The target was a nuclear transport factor 2 family protein from Rhabdothermincola, possibly a single domain of it: MSGPDALARRAAQRYVDAVNDADGERLLALFDEHATLLHPTGRYEGHASIRRFYEEIVFAGRARLRPGRLVAEDRTAMLEFFATSPLADADAAPLRTLDVFTVDGNGAITELVVYYL

The starting binder was a 125-residue nanobody: QVQLQESGGGLVQAGGSLRLSCAASGRTSSIFSMGWFRQAPGKEREFVATINWITGRTYYTDSVKGRFTISRDNAKNTVYLQMNSLKPDDTAVYYCAASKLAGFGIRNPDLYDYWGQGTQVTVSS

The predicted pose of the binder on its target:
Amino acid sequence: MSGPDALARRAAQRYVDAVNDADGERLLALFDEHATLLHPTGRYEGHASIRRFYEEIVFAGRARLRPGRLVAEDRTAMLEFFATSPLADADAAPLRTLDVFTVDGNGAITELVVYYL
Amino acid sequence: QVQLQESGGGLVQAGGSLRLSCAASGRTSSIFSMGWFRQAPGKEREFVATINWITGRTYYTDSVKGRFTISRDNAKNTVYLQMNSLKPDDTAVYYCAASKLAGFGIRNPDLYDYWGQGTQVTVSS
Repeated sequence: MSGPDALARRAAQRYVDAVNDADGERLLALFDEHATLLHPTGRYEGHASIRRFYEEIVFAGRARLRPGRLVAEDRTAMLEFFATSPLADADAAPLRTLDVFTVDGNGAITELVVYYL
Repeated sequence: QVQLQESGGGLVQAGGSLRLSCAASGRTSSIFSMGWFRQAPGKEREFVATINWITGRTYYTDSVKGRFTISRDNAKNTVYLQMNSLKPDDTAVYYCAASKLAGFGIRNPDLYDYWGQGTQVTVSS
């Protein structure tokens, strides 16, 4: 029941909540100080860079994440997202992503990789 | 810090075709969507077409579906608008625009971060 996969699973769940609450301080607190976000738009290293990514893209776009399948093993969690925005047309299809979270022994996210379908 | 430059506008007779180009330069790695808007004299700027730079999904306003095709060339950081079967009602200044947002098919011009200066398309009858 408990173990490294539980830390990764909880980090992914807390991430969804922080993004959907648009709570930048709570979201950033989930990441290790030297964490890396790998996204098709770039590589974002450290809190300052990661903060700018979420503020300028995710929060400005008012992204809403509906989680899908979550699989966690060891210190890795893989979570599907169906992302929408109230700023998009009502008939716009959700963006579908797979987010891969890696955590350290304290459960802090050290790497987040985002893949788009 | 992103510059957009349109080209390819001009005068064409109804039924004709034009291909618009928009070259992006500067810090283009932050662009998530690129698209085209148009504005006729005395009217609001209206959405024409957009393409998600990452996934390649395209979105069109209804009045241009089947006649216009948006496409991209990632190696040249360029987006194109192929306009076929042109009508006088297509006469407008066409603006290239780019957005840092996640490519949700956004039609609202207020959500586009970067704009070109526009290129005139005139369709005569």

The site on the target spanned a helical stretch from E56 to G61, the strand residues H39, L95 and Y116, and loops that included P40, T41, L117 and much of S85 to P94. At the start, the binder's F32 (CDR1) and I54 (CDR2) lay against the target's Y116 and its neighbors, while CDR3 reached across the helix and the long loop. Numbering is sequential along each chain, not by an antibody scheme. All structures and outcomes here were computed, and none was measured. Each design was compared with the baseline, the best design up to that point.

The first change, L101→I in CDR3, was predicted to be helpful and entered the baseline. Both side chains rested on the target's A60 and G61, and the binder's I106 now also met the target's L87. Isoleucine branches closer to the backbone than leucine, which may have suited this small-residue patch of helix and steadied the loop.

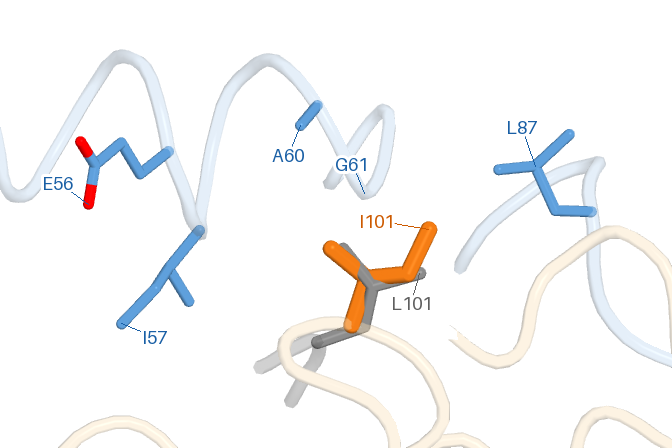
L101→I near the target's E56, I57, A60, G61 and L87, with the old side chain gray, the new one orange and the target's residues blue. Each close-up shows one of several predicted models, with close polar atoms joined by dashes; only those that persist from model to model count as bonds in the text.

With F32→S in CDR1, I54→D in CDR2 and F104→I in CDR3, computed binding went down sharply. No reliable pose emerged. In the baseline, binder residues 32 and 54 both touched the target's Y116, and the binder's F104 lay among the target's A63, A83 to S85, and L95. Stripping so much hydrophobic surface was a plausible cause, though no single change could be blamed.

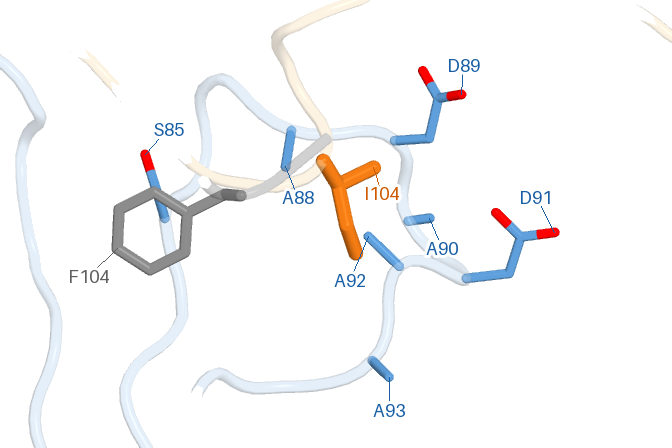
F104→I, laid onto the earlier design's pose, near the target's S85 and A88 to A93.

G103→A in CDR3 was expected to enhance affinity, and it was carried forward. Glycine had only grazed the target's L95, and alanine added light touches on its G61 and S85. Elsewhere, the binder's Y59 gained a hydrogen bond to the target's D89, while the binder's F104 left the target's A83 and T84. The methyl group may have mattered mainly by restricting the loop's shape.

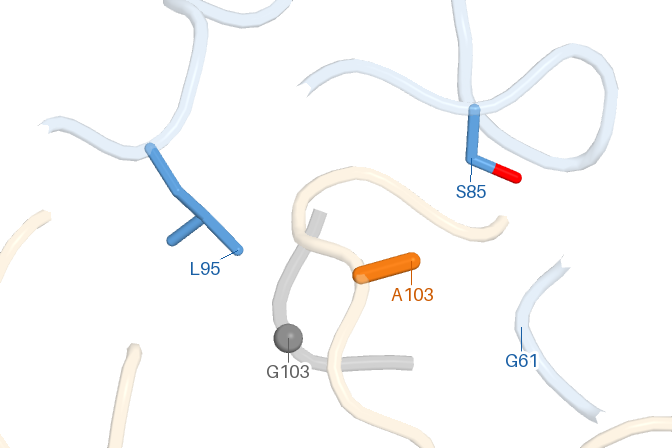
G103→A near the target's G61, S85 and L95.

Combining F32→P in CDR1 with I101→L, R107→M and L111→K in CDR3 had a strongly negative predicted effect. The complex could not be modelled with confidence. Methionine could not replace the salt bridge from the binder's R107 to the target's D89, and lysine put a charge where leucine had covered the target's L87. The design also gave up the ring at 32 and undid the earlier gain at 101.

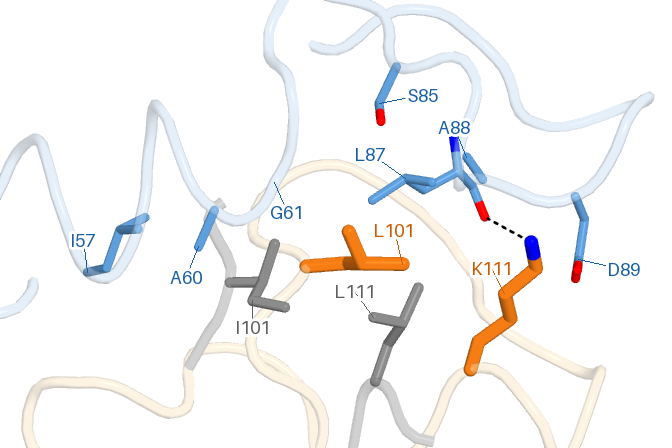
I101→L and L111→K near the target's I57, A60, G61 and L87 to D89.

The design with S29→T and S30→A in CDR1 and I101→V in CDR3 was inferior by the score. Both serines had been marginal, brushing the target around T41; threonine stayed marginal and alanine made no lasting contact. Valine only skimmed the target's A60 and G61, where isoleucine had packed, suggesting that it was too short, although it was not tried alone.

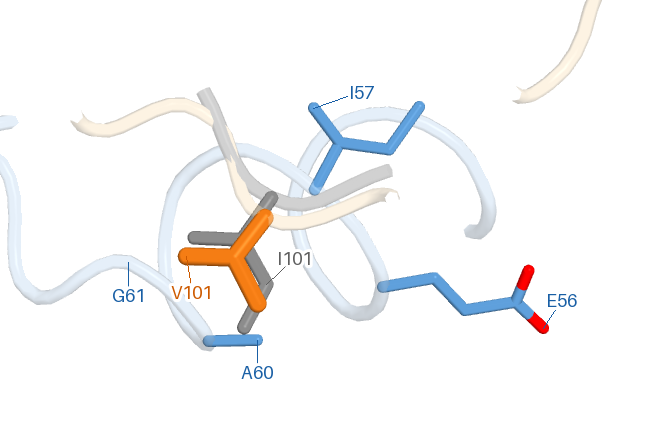
I101→V near the target's E56, I57, A60 and G61.

On its own, F32→P in CDR1 was predicted to be very harmful. Phenylalanine had rested on the target's L95 and Y116, and with proline no dependable pose was found. Proline lacks that reach and also constrains the backbone, and either could have been responsible. This change alone may have been enough to sink the earlier design that contained it.

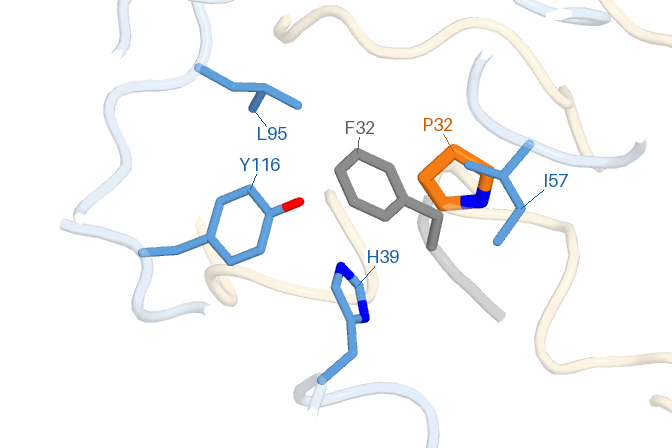
F32→P near the target's H39, I57, L95 and Y116.

Next came I54→M and T55→Y in CDR2 with I101→L and A102→W in CDR3, and computed binding fell steeply. Methionine and leucine kept their predecessors' partners, and tyrosine spread from the target's L117 onto its L95 and Y116. Tryptophan kept alanine's backbone hydrogen bond to the target's I57 and reached on to its V58, A63, L65, A83, L95 and Y116. These broader contacts did not explain the loss, though the bulk may have been hard to accommodate.

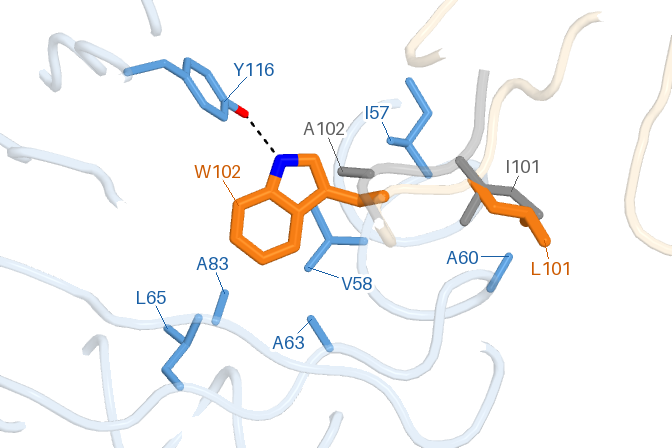
A102→W and I101→L near the target's I57, V58, A60, A63, L65, A83 and Y116.

K100→S, I101→A and R107→T, all in CDR3, were expected to reduce affinity greatly. The binder's placement became uncertain. Its K100 and R107 had formed salt bridges with the target's E56 and D89, which short neutral side chains could not maintain, and alanine offered little to the target's A60 and G61. Several supports were thus removed at once.

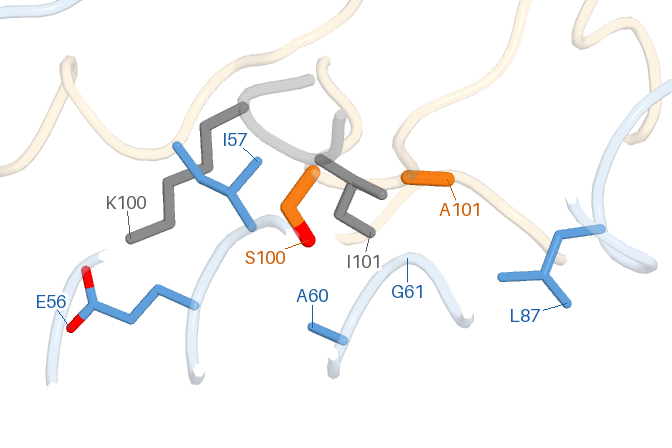
I101→A and K100→S near the target's E56, I57, A60, G61 and L87.

For S30→N in CDR1 with F104→E and G105→I in CDR3, the predicted effect was again strongly negative. The binder shifted, bringing asparagine onto the target's I57 and glutamate onto its A93, whereas phenylalanine had covered its L95. Position 105 lost its backbone hydrogen bond to the target's D89, and the binder's Y59 also let go of that aspartate. A charge probably suited the nonpolar patch poorly, and isoleucine may have resisted a turn that glycine allowed.

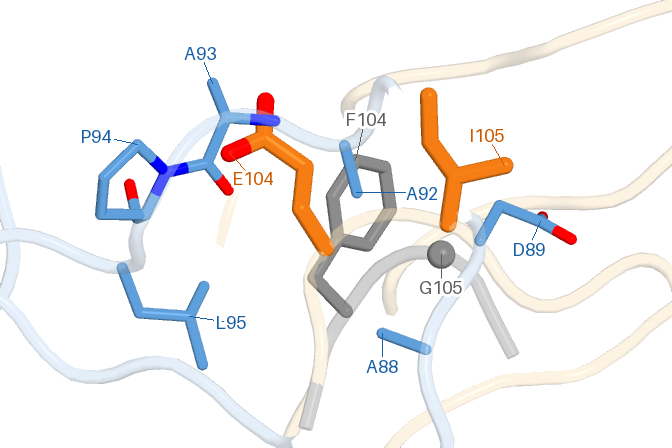
F104→E and G105→I near the target's A88, D89 and A92 to L95.

M34→V in CDR1, I54→F in CDR2 and I106→L in CDR3 gave a design that was superior by the score and became the baseline. Position 34 made no steady contact with either side chain. Phenylalanine at 54 kept the target's P40 and exchanged its Y116 for T41, while leucine settled more firmly on the target's L87 and A88. Aromatic rings often pack well against proline, but the gain belonged to the group.

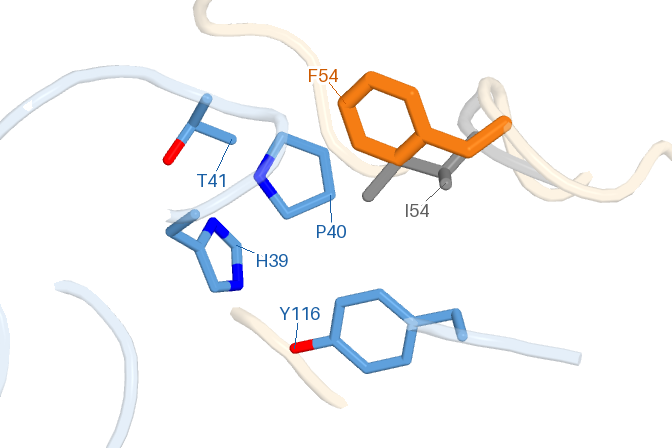
I54→F near the target's H39, P40, T41 and Y116.

F32→L in CDR1, N52→Y and R57→G in CDR2 and A103→R in CDR3 were together predicted to be very harmful. No trustworthy pose resulted. The binder's F32 had touched the target's H39, L95 and Y116, and the binder's R57 had lain on the target's A93. Binder residues 52 and 103 had both been just within reach of the target's L95, so the much larger tyrosine and arginine may have crowded that area.

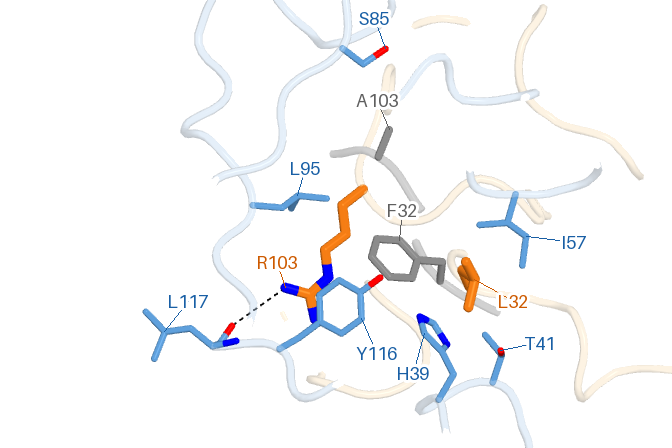
F32→L and A103→R near the target's H39, T41, I57, S85, L95, Y116 and L117.

When F32→P in CDR1 was joined by Y59→R in CDR2 and F104→Y in CDR3, computed binding dropped far below the baseline. The pose moved, and proline held no steady contact. Arginine formed a salt bridge with the target's D91 but gave up tyrosine's hydrogen bond to its D89, and residue 104 moved from the target's L95 to its A93. Since proline had been damaging alone, this said little about the other changes.

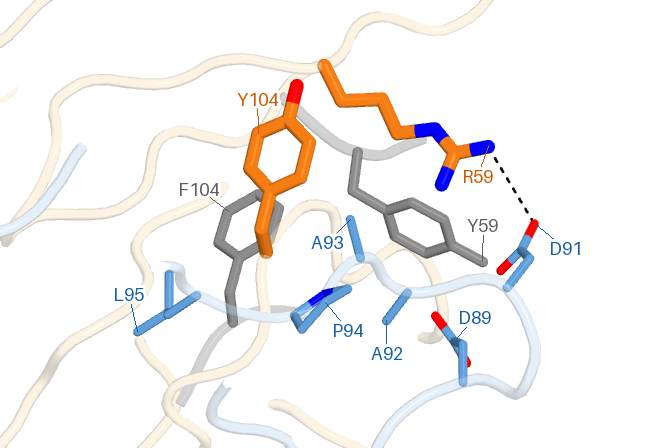
F104→Y and Y59→R near the target's D89 and D91 to L95.

S29→N and F32→M in CDR1, R57→I in CDR2 and the reversion L106→I in CDR3 were expected to enhance affinity, and all were kept. Asparagine formed a hydrogen bond to the backbone of the target's T41, which serine had merely brushed. Methionine retained only the target's Y116, showing that a ring was not essential at 32. The new isoleucines lightly touched the target's A93 to L95 (from 57) and L87 and A88 (from 106). The salt bridge from the binder's K100 to the target's E56 disappeared, so it was evidently dispensable in this setting.

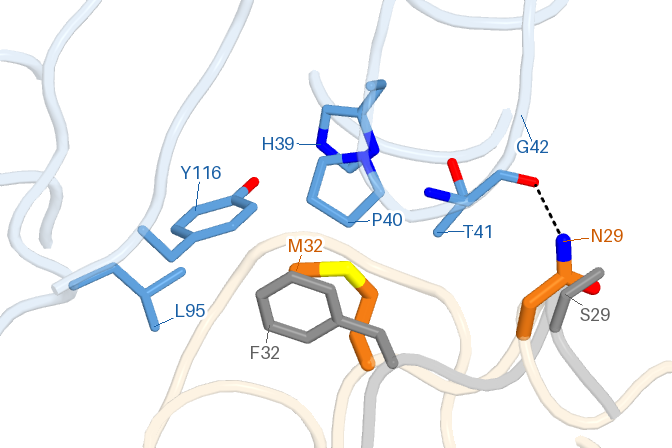
F32→M and S29→N near the target's H39 to G42, L95 and Y116.

T55→L and I57→D in CDR2 with L111→F in CDR3 made a design far inferior by the score. Leucine added the target's L95 to threonine's partners, Y116 and L117, and phenylalanine stayed on the target's L87. Aspartate lost touch with the target, and the binder's G105 lost its backbone hydrogen bond to the target's D89. A negative charge near this acidic loop may have been unfavorable, but it was not isolated.

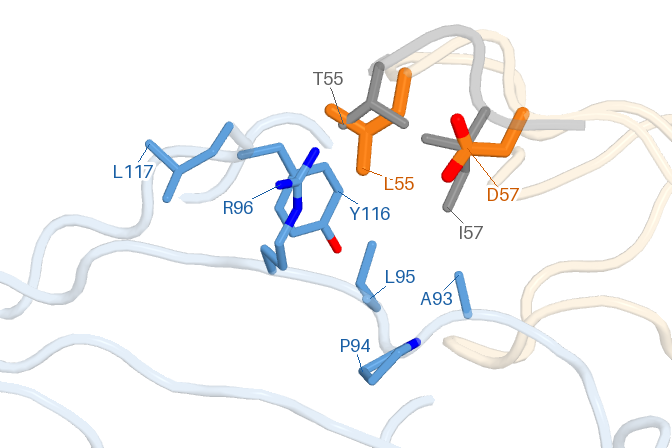
T55→L and I57→D near the target's A93 to R96, Y116 and L117.

The predicted effect of T55→N in CDR2 with A102→T and F104→V in CDR3 was negative by a wide margin. In a shifted pose, asparagine kept the target's L117 but not its Y116. Residue 102 traded its backbone hydrogen bond with the target's I57 for one with S85, and valine sat on the target's A93 instead of L95. The binder's Y59 again left the target's D89. The altered CDR3 apparently preferred another seat, at the expense of established contacts.

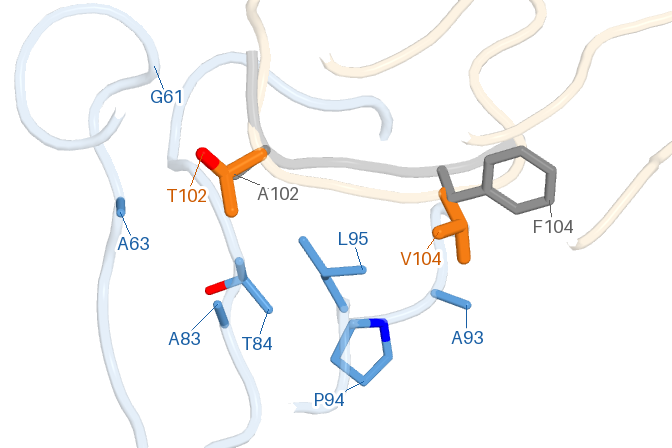
A102→T and F104→V, with the old binder laid onto the new pose, near the target's G61, A63, A83, T84 and A93 to L95.

L111→W in CDR3 was predicted to be harmless but no improvement, so the baseline stood. Tryptophan covered the target's L87 as leucine had, and the binder's I106 drew closer to the target's L87 and A88. The position seemed to have room for a large hydrophobic side chain without rewarding it.

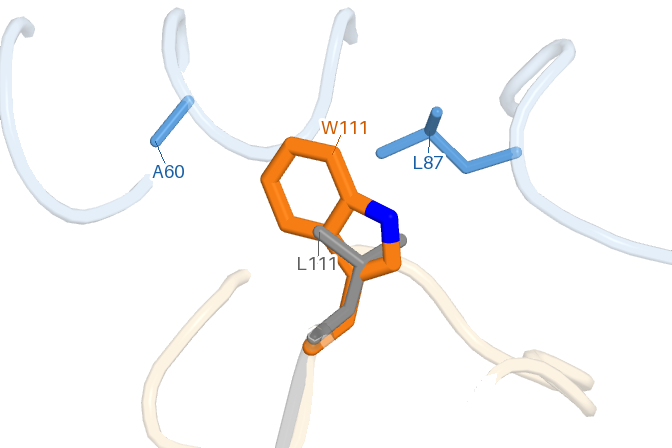
L111→W near the target's A60 and L87.

Y59→H in CDR2 left computed binding about the same and was not adopted. Histidine preserved both the hydrogen bond to the target's D89 and the packing on its D89, D91 and A92, so either polar ring appeared adequate. Nearby, the target's D91 gained a salt bridge with the binder's K65 but also came close to the like-charged D62 of the binder, effects that may have cancelled.

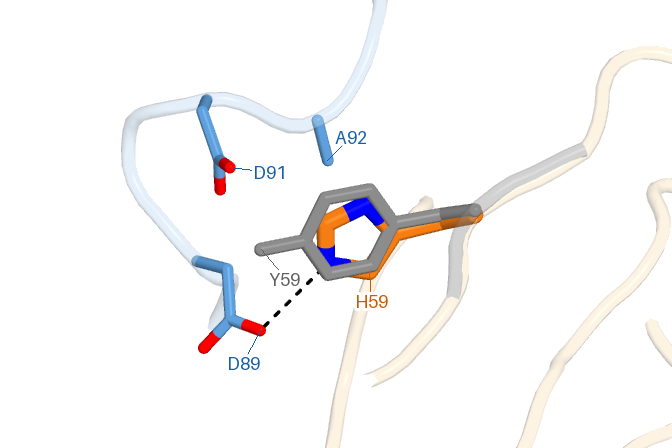
Y59→H near the target's D89, D91 and A92.

The best design carried S29→N, F32→M, M34→V, I54→F, R57→I, L101→I and G103→A. It was far superior to the start by the score, and its interface was predicted with confidence: QVQLQESGGGLVQAGGSLRLSCAASGRTNSIMSVGWFRQAPGKEREFVATINWFTGITYYTDSVKGRFTISRDNAKNTVYLQMNSLKPDDTAVYYCAASKIAAFGIRNPDLYDYWGQGTQVTVSS

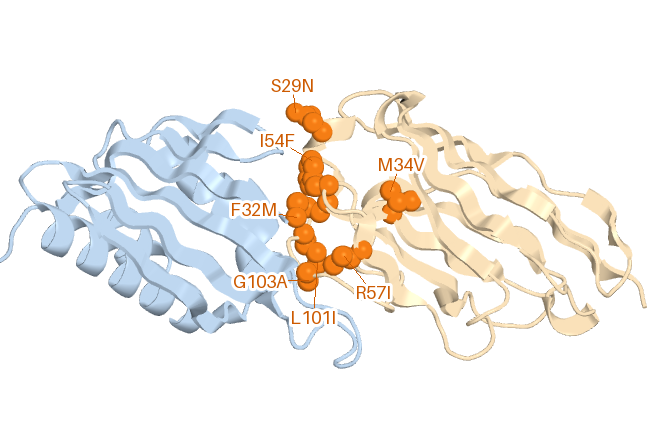
The whole final complex, with the target pale blue, the binder pale orange and the side chains that differ from the start as orange spheres.

Overall, the predictions favored a largely hydrophobic interface secured by a few polar contacts. In CDR3, they favored isoleucine at 101 against the target's A60 and G61 and alanine at 103, the only gains shown by single changes. The best design also kept a small A102 bonded to the backbone of the target's I57, F104 on the target's L95, and leucine at 111 on the target's L87, where tryptophan served equally well. The target's D89 was the polar hub, engaged by the binder's R107, the backbone of G105, and a hydrogen-bonding ring at 59, either tyrosine or histidine.

On the other side of the site, the predictions favored phenylalanine or methionine at 32 and threonine at 55 against the target's Y116, with F54 and N29 by the target's P40 and T41, though the support came mostly from grouped changes. Proline at 32 was the clearest thing to avoid. Replacing F104, A102 or R107, or adding acidic residues at 54, 57 or 104, occurred only in designs with much poorer computed binding, always alongside other changes. Extra contacts from bulkier side chains did not reliably help, and every design that shifted the pose fared far worse in the predictions.